# An antibody Fv against the GST C-terminal domain of AIMP2

Our target was the GST C-terminal domain of mouse aminoacyl tRNA synthase complex-interacting multifunctional protein 2 (AIMP2).

Target sequence: LFGQKHNAVTLTLIDSWVDIAMFQLREGSSKEKAAVFRSMNSALGRSPWLVGNELTVADVVLWSVLQQTGGSSGAAPTNVQRWLKSCENLAPFSTALQ

Starting Fv, with VH and VL each numbered sequentially: VH: QVQLQESGPGLVKPSETLSLTCTVSGFSLSRYEDHWVRQAPGKGLEWLGVIWYNGATYYNTPFTSRLTISVDTSKNQFSLKLSSVTAADTAVYYCARDGGIRSAHWGQGTLVTVSS VL: EIVLTQSPDFQSVTPKEKVTITCRASQSVIFVLHWYQQKPDQSPKLLIKHASILQSGIPSRFSGSGSGTDFTLTINSLEAEDAATYYCQQSGSGPLTFGQGTKLEIK

Here is the predicted structure of the unmutated complex.
Amino acid sequence: LFGQKHNAVTLTLIDSWVDIAMFQLREGSSKEKAAVFRSMNSALGRSPWLVGNELTVADVVLWSVLQQTGGSSGAAPTNVQRWLKSCENLAPFSTALQ
Amino acid sequence: QVQLQESGPGLVKPSETLSLTCTVSGFSLSRYEDHWVRQAPGKGLEWLGVIWYNGATYYNTPFTSRLTISVDTSKNQFSLKLSSVTAADTAVYYCARDGGIRSAHWGQGTLVTVSS
Amino acid sequence: EIVLTQSPDFQSVTPKEKVTITCRASQSVIFVLHWYQQKPDQSPKLLIKHASILQSGIPSRFSGSGSGTDFTLTINSLEAEDAATYYCQQSGSGPLTFGQGTKLEIK
Repeated sequence: LFGQKHNAVTLTLIDSWVDIAMFQLREGSSKEKAAVFRSMNSALGRSPWLVGNELTVADVVLWSVLQQTGGSSGAAPTNVQRWLKSCENLAPFSTALQ
Repeated sequence: QVQLQESGPGLVKPSETLSLTCTVSGFSLSRYEDHWVRQAPGKGLEWLGVIWYNGATYYNTPFTSRLTISVDTSKNQFSLKLSSVTAADTAVYYCARDGGIRSAHWGQGTLVTVSS
Repeated sequence: EIVLTQSPDFQSVTPKEKVTITCRASQSVIFVLHWYQQKPDQSPKLLIKHASILQSGIPSRFSGSGSGTDFTLTINSLEAEDAATYYCQQSGSGPLTFGQGTKLEIK
């Protein structure tokens, strides 16, 4: 599923999202978490997934951390809300949620 | 205890190929990206390119025709070759490995002078 | 190519004062912006990764903030050993780029 070939910079961006999920979103202060949501909303305003037009492990990890932490209490930014629904309805996320 | 060490000739003649090796020790992670960065005397940092552990590369635009970065995982080394050098390529060359959050490691740098 | 413009280019600062250095990107790098410190004749040292994540062994007086195009490195209560040149660097888009640098000196 996530065996897509990416150039080196795309790989760096994917891993950067994983890092931000594990630190700022999972462990950060309210202000740091809000900044993560703003960054997600900005990226998702330009593409359907966090790293462009295709689903990547960045989306899976961000989604997983949000499920674990309950990171949004009903006020996720608009593009993030749309992305959340897209993640719930895909076979790759349904497999990862197992 | 991760250490990176650049090695190679300190003097290269114009039009020849600059060749450097970075030897990595003490690193045990399975995912990483290896970078080359240079700094001309008195100037700022210039990123040259990156190679991931799986061989994926990306080179800075001015260098796409002259630069090759490669990795030899069996020797824990990665290398830089820059062809057709001129005096403008005189700089301190740094190797660096990024293994993820809080896992950034740099060599001490090596000065390469391009002179006839 | 994303151009990173730092401000100021140079600053002379009194010990124990708060120092703020800014980095502006020509287009959004989201959060993928890092800060380095470089002392004379030394390698760059990563201080902050992903806008705000402090690296191991870096004093807590260093902090980073920002997202999108506007980022800030803050040194709260400057120490003499902080005299150095500071660079921001983005990894959000290829090619990866550095800002032009900010040199800090102690008064």

Every verdict on binding came from scoring the interface of a predicted structure, so neither structures nor outcomes were measured.

## The VH loops

We began with proline in place of VH Leu29, which came out about level with the parent in the prediction. Neither residue at this CDR-H1 position engaged the target steadily, and the starting design remained the parent.

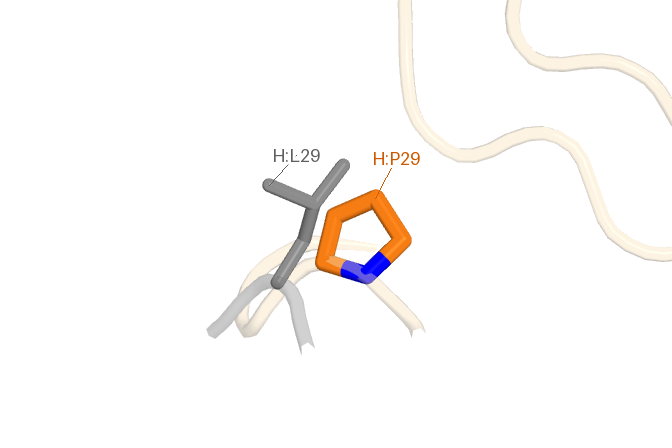
Proline (orange) in place of VH Leu29 (gray), with no target residue (blue in other close-ups) near enough to be drawn. Throughout, dashed lines are the polar contacts of just the one model drawn; the text goes by what most predictions agree on, which may be fewer bonds.

Round two combined tyrosine in place of VH Trp52 with tryptophan in place of VH Arg102, and was far inferior by the score. In CDR-H2, Trp52 had covered the target's Ala8, Leu11, Thr12 and Asp15 and hydrogen-bonded to the Ala8 backbone. In CDR-H3, Arg102 had only grazed target Phe23. The variant could not be placed reliably, so its contacts were unknown.

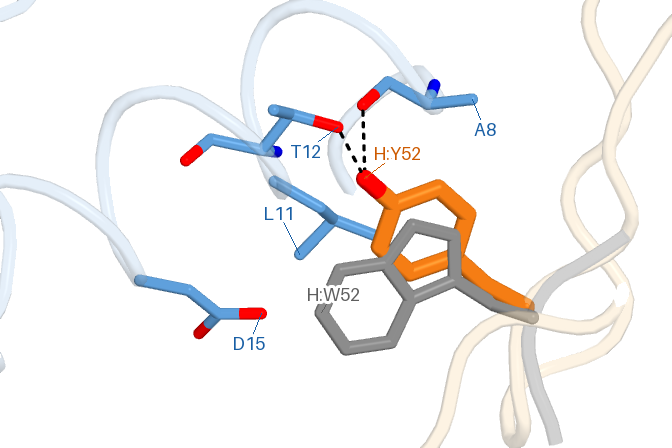
Tyrosine in place of VH Trp52, beside target Ala8, Leu11, Thr12 and Asp15.

Next came isoleucine in place of VH Asn54, asparagine in place of VH Ile101 and phenylalanine in place of VH Arg102. Together they came out far behind in the prediction, again without a trustworthy pose. VH Asn54 and Arg102 had been marginal, whereas VH Ile101 had rested against target Asp19 and Phe23. Losing that nonpolar contact was a plausible cause, though not an isolated one.

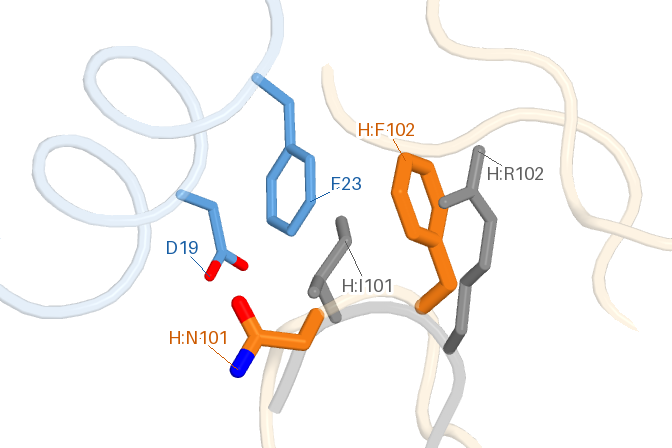
Asparagine in place of VH Ile101 and phenylalanine in place of VH Arg102, with target Asp19 and Phe23.

Round four, with lysine in place of VH Arg31 and serine in place of VH Gly100, was superior by the score. Arg31 in CDR-H1 had formed a salt bridge with target Asp15, and Gly100 in CDR-H3 had brushed target Asp19, yet neither replacement held a steady contact. Elsewhere, VL Ile30 reached target Ala43, and VL His50 gained target Ile20 while giving up its packing on Asp19 and a backbone hydrogen bond with Gln24. VH Glu33 now sat near the like charge of target Asp15. These contacts did not readily explain the gain. Both mutations were carried forward.

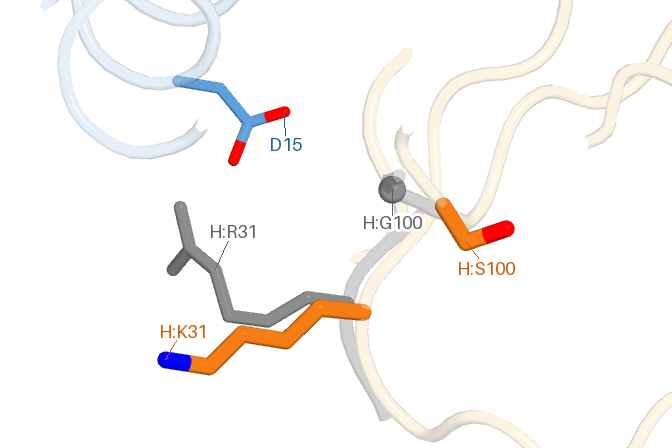
Lysine in place of VH Arg31 and serine in place of VH Gly100, with target Asp15.

## CDR-H3 and the neighboring VL loops

Round five brought glutamine in place of VH Ile101, threonine in place of VL Val32 and valine in place of VL His50. It came out far behind the new parent in the prediction. The glutamine lost the contacts with target Asp19 and Phe23, while the threonine in CDR-L1 still met target Ser16. In CDR-L2, valine lay against target Asp19 and Phe23 but could not reproduce histidine's hydrogen bond to Asp19. The whole Fv shifted, and VH lost hydrogen bonds to target Ala8 and Thr12, so the disruption reached well beyond the mutated sites.

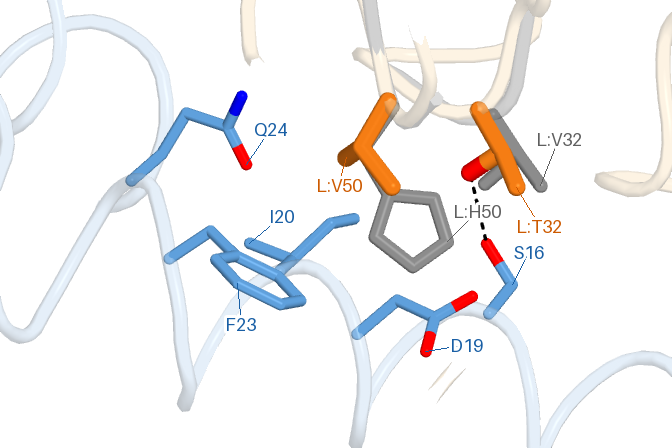
Valine in place of VL His50 and threonine in place of VL Val32, with the parent laid onto the new pose near target Ser16, Asp19, Ile20, Phe23 and Gln24.

Lysine in place of VH Ile101, paired with glutamine in place of VL Val32, was also far inferior by the score. No dependable pose emerged. Nonpolar side chains facing target Asp19, Phe23 and Ser16 had become longer and polar, and any attraction between lysine and Asp19 apparently failed to compensate.

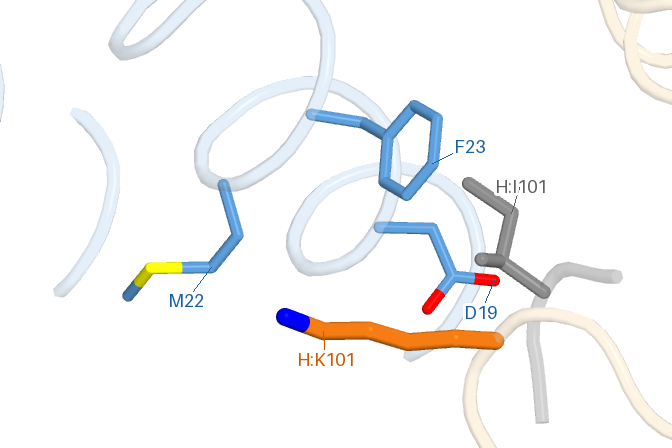
Lysine in place of VH Ile101, laid onto the parent's pose beside target Asp19, Met22 and Phe23.

## CDR-H2 and the helix around target Thr12

In round seven, leucine in place of VH Trp52 came out far behind in the prediction. Here we could see one position on its own. Leucine kept target Ala8 and Leu11, but lost the packing on Thr12 and Asp15 and the parent's hydrogen bonds to Ala8 and Thr12. Being hydrophobic seemed insufficient: tryptophan also offered a broad ring and a hydrogen-bond donor.

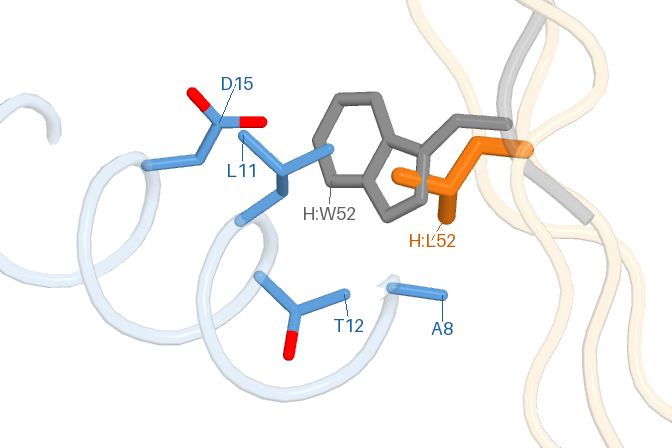
Leucine in place of VH Trp52, with target Ala8, Leu11, Thr12 and Asp15.

Tyrosine in place of VH Trp52 then returned, alongside glutamate in place of VH Ile101. By the score the pair was far inferior, and its placement was uncertain. Tyrosine may not have matched tryptophan's coverage of the helix, and glutamate may have been repelled by target Asp19.

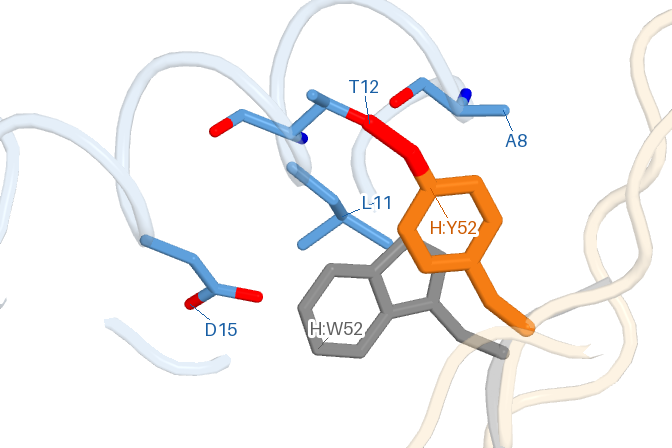
Tyrosine in place of VH Trp52, shown against target Ala8, Leu11, Thr12 and Asp15.

Round nine joined threonine in place of VH Trp52 to tryptophan in place of VL Phe31, and came out far behind in the prediction. Like leucine, threonine reached only target Ala8 and Leu11, and VH Glu33 lost its hydrogen bond to target Thr12. The larger ring in CDR-L1 kept target Trp17 and Ile20 but traded Ser16 for Ser39. Its own effect could not be separated from the loss in VH.

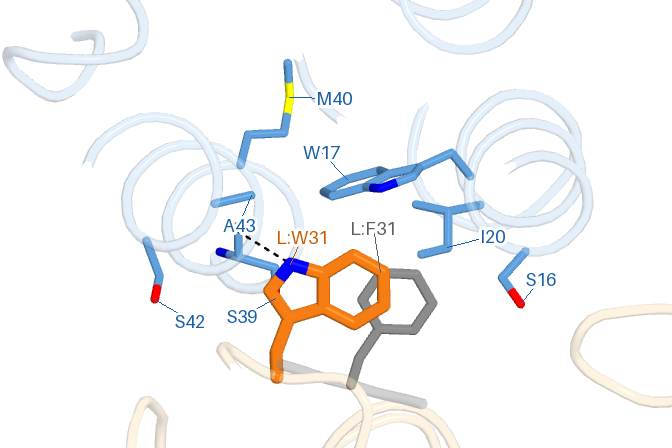
Tryptophan in place of VL Phe31, among target residues including Ser16, Trp17, Ile20 and Ser39.

## CDR-L3 and the loops around it

Threonine in place of VL Ser91 was superior by the score in round ten, and the variant became the parent. Serine in CDR-L3 had just brushed target Thr12, and threonine lightly touched Ser16 as well. VL His50 gained a hydrogen bond to that serine, while VL Ile30 lost target Trp17 and VL Val32 lost Ser16. The added methyl group may have adjusted the local fit, though the contacts offered only a partial explanation.

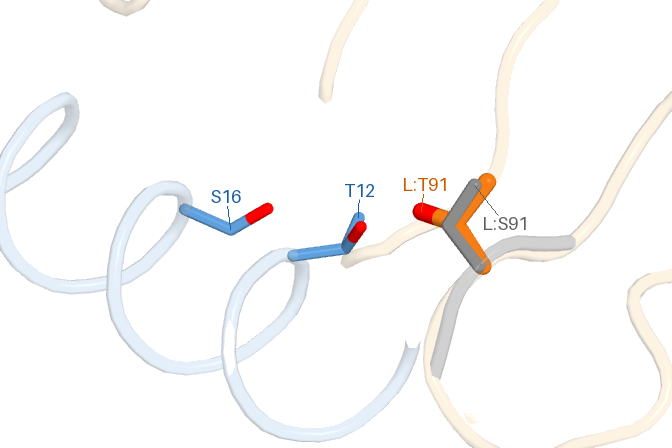
Threonine in place of VL Ser91, near target Thr12 and Ser16.

On this parent, leucine in place of VH Trp52 was tried again and came out behind in the prediction. Once more it retained only target Ala8 and Leu11, with none of tryptophan's hydrogen bonds. The bond from VL His50 to target Ser16 went too.

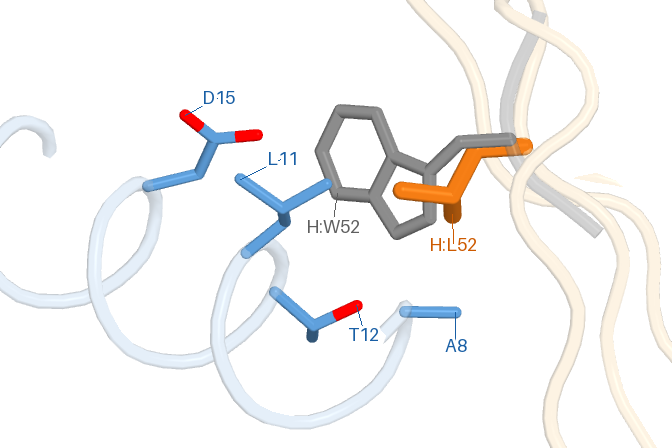
Leucine in place of VH Trp52, facing target Ala8, Leu11, Thr12 and Asp15.

Round twelve put valine in place of VH Arg102 and threonine in place of VL His50, a combination far inferior by the score. Histidine had spanned target Ser16, Asp19 and Ile20, while arginine had scarcely met target Phe23. That made losing histidine the likelier cause, but there was no reliable pose to check.

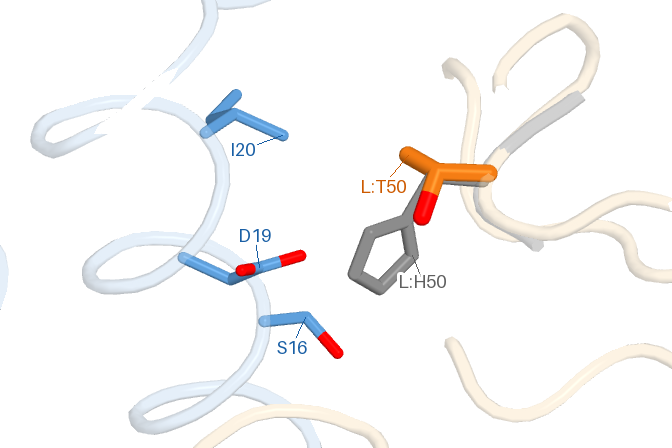
Threonine in place of VL His50, laid onto the parent's pose with target Ser16, Asp19 and Ile20.

Then came alanine in place of VH Tyr58, glutamine in place of VL Gly92 and phenylalanine in place of VL Leu96. This variant came out ahead in the prediction. In CDR-H2, alanine gave up tyrosine's packing on target Asn7 and Val9. In CDR-L3, however, glutamine settled against target Leu13, which glycine had hardly reached, and phenylalanine covered Thr12 as well as Val9. VH Arg102 also closed onto target Phe23, and VL Ser52 gained a hydrogen bond to target Gln24, although VL His50 lost its bond to Ser16. Fuller packing by CDR-L3 may have helped, but no single mutation could take the credit. All three passed into the parent.

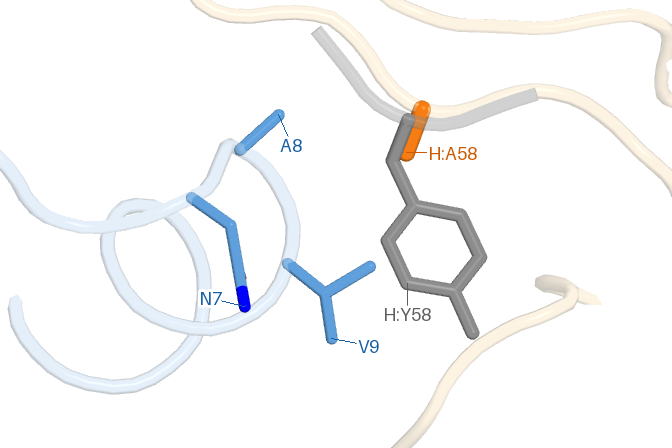
Alanine in place of VH Tyr58, beside target Asn7, Ala8 and Val9.

## The flanks of the interface

In round fourteen, threonine in place of VL Ile53 was about equal by the score and was not kept. This CDR-L2 position exchanged packing on target Phe23 and Gln24 for a hydrogen bond to Gln24, and VL His50 gained bonds to target Ser16 and Gln24. The polar gains perhaps balanced the lost packing.

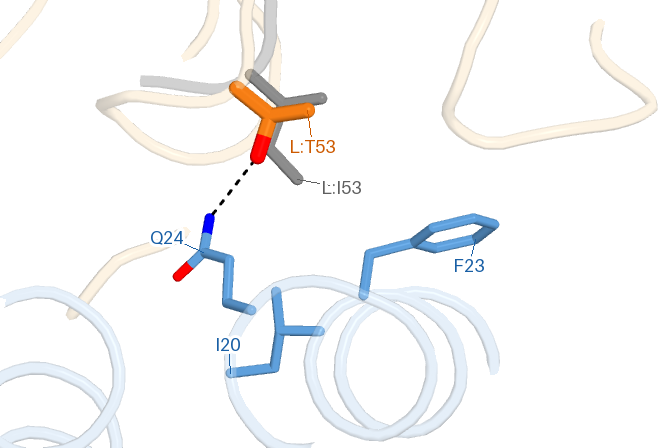
Threonine in place of VL Ile53, with target Ile20, Phe23 and Gln24.

With phenylalanine in place of VH Tyr53, threonine in place of VL Phe31 and glutamate in place of VL Ser52, round fifteen came out far behind in the prediction. The VH position had no lasting contact before or after. Threonine hydrogen-bonded to target Ser39 but abandoned Ser16, Trp17 and Ile20, probably a poor exchange for an aromatic ring on a largely nonpolar patch. Glutamate lost serine's bond to target Gln24, and VL His50 let go of target Asp19.

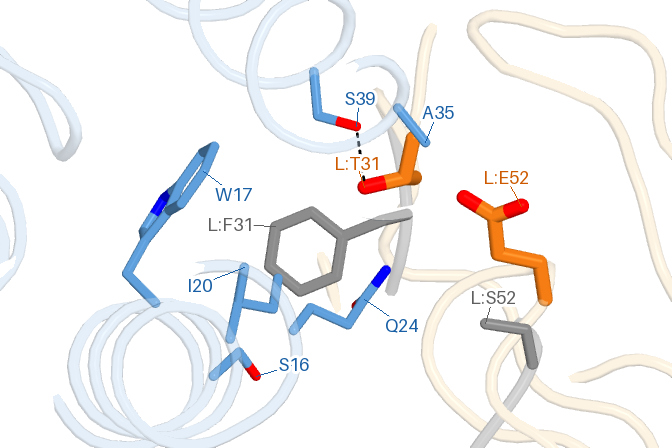
Threonine in place of VL Phe31 and glutamate in place of VL Ser52, with target Ser16, Trp17, Ile20, Gln24, Ala35 and Ser39.

Round sixteen introduced tyrosine in place of VH Glu33, methionine in place of VH Trp52 and threonine in place of VL His50. It was far inferior by the score, and the parent stood. Tyrosine replaced the like-charge pairing at target Asp15 with a hydrogen bond, but lost the bond to Thr12. Methionine reached only target Ala8 and Leu11, and threonine lost target Ser16 and Asp19. Those losses presumably outweighed any electrostatic relief.

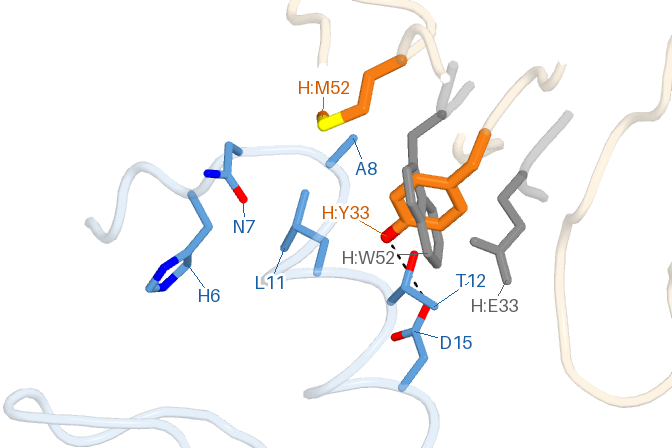
Methionine in place of VH Trp52 and tyrosine in place of VH Glu33, near target residues including Ala8, Leu11, Thr12 and Asp15.

## The whole interface

The best design came from round thirteen and was far superior to the start by the score. It carried Lys31, Ala58 and Ser100 in VH, and Thr91, Gln92 and Phe96 in VL.

Final sequence: VH: QVQLQESGPGLVKPSETLSLTCTVSGFSLSKYEDHWVRQAPGKGLEWLGVIWYNGATAYNTPFTSRLTISVDTSKNQFSLKLSSVTAADTAVYYCARDGSIRSAHWGQGTLVTVSS VL: EIVLTQSPDFQSVTPKEKVTITCRASQSVIFVLHWYQQKPDQSPKLLIKHASILQSGIPSRFSGSGSGTDFTLTINSLEAEDAATYYCQQTQSGPFTFGQGTKLEIK

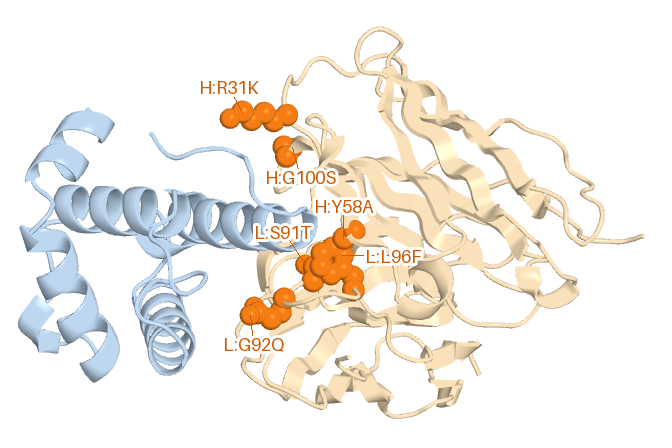
The final complex, with the target pale blue, the Fv pale orange and side chains that differ from the start as orange spheres.

So what did this target want? Most clearly, the predictions favored VH Trp52, whose broad ring both covered and hydrogen-bonded the target helix from Ala8 to Asp15. They also appeared to favor nonpolar VH Ile101 against target Asp19 and Phe23, aromatic VL Phe31 against target Trp17 and Ile20, and the polar ring of VL His50 near target Ser16 and Asp19, although these were only mutated in combinations. In CDR-L3, they favored threonine at VL 91 and, together with VH Ala58, larger side chains at VL 92 and 96 facing target Val9, Thr12 and Leu13.

The salt bridge from VH 31 was dispensable, and VL 53 tolerated a small polar residue. The changes to avoid, by these predictions, were shrinking VH Trp52 and combinations that made VH 101 polar or charged or removed the ring from VL 31 or VL 50.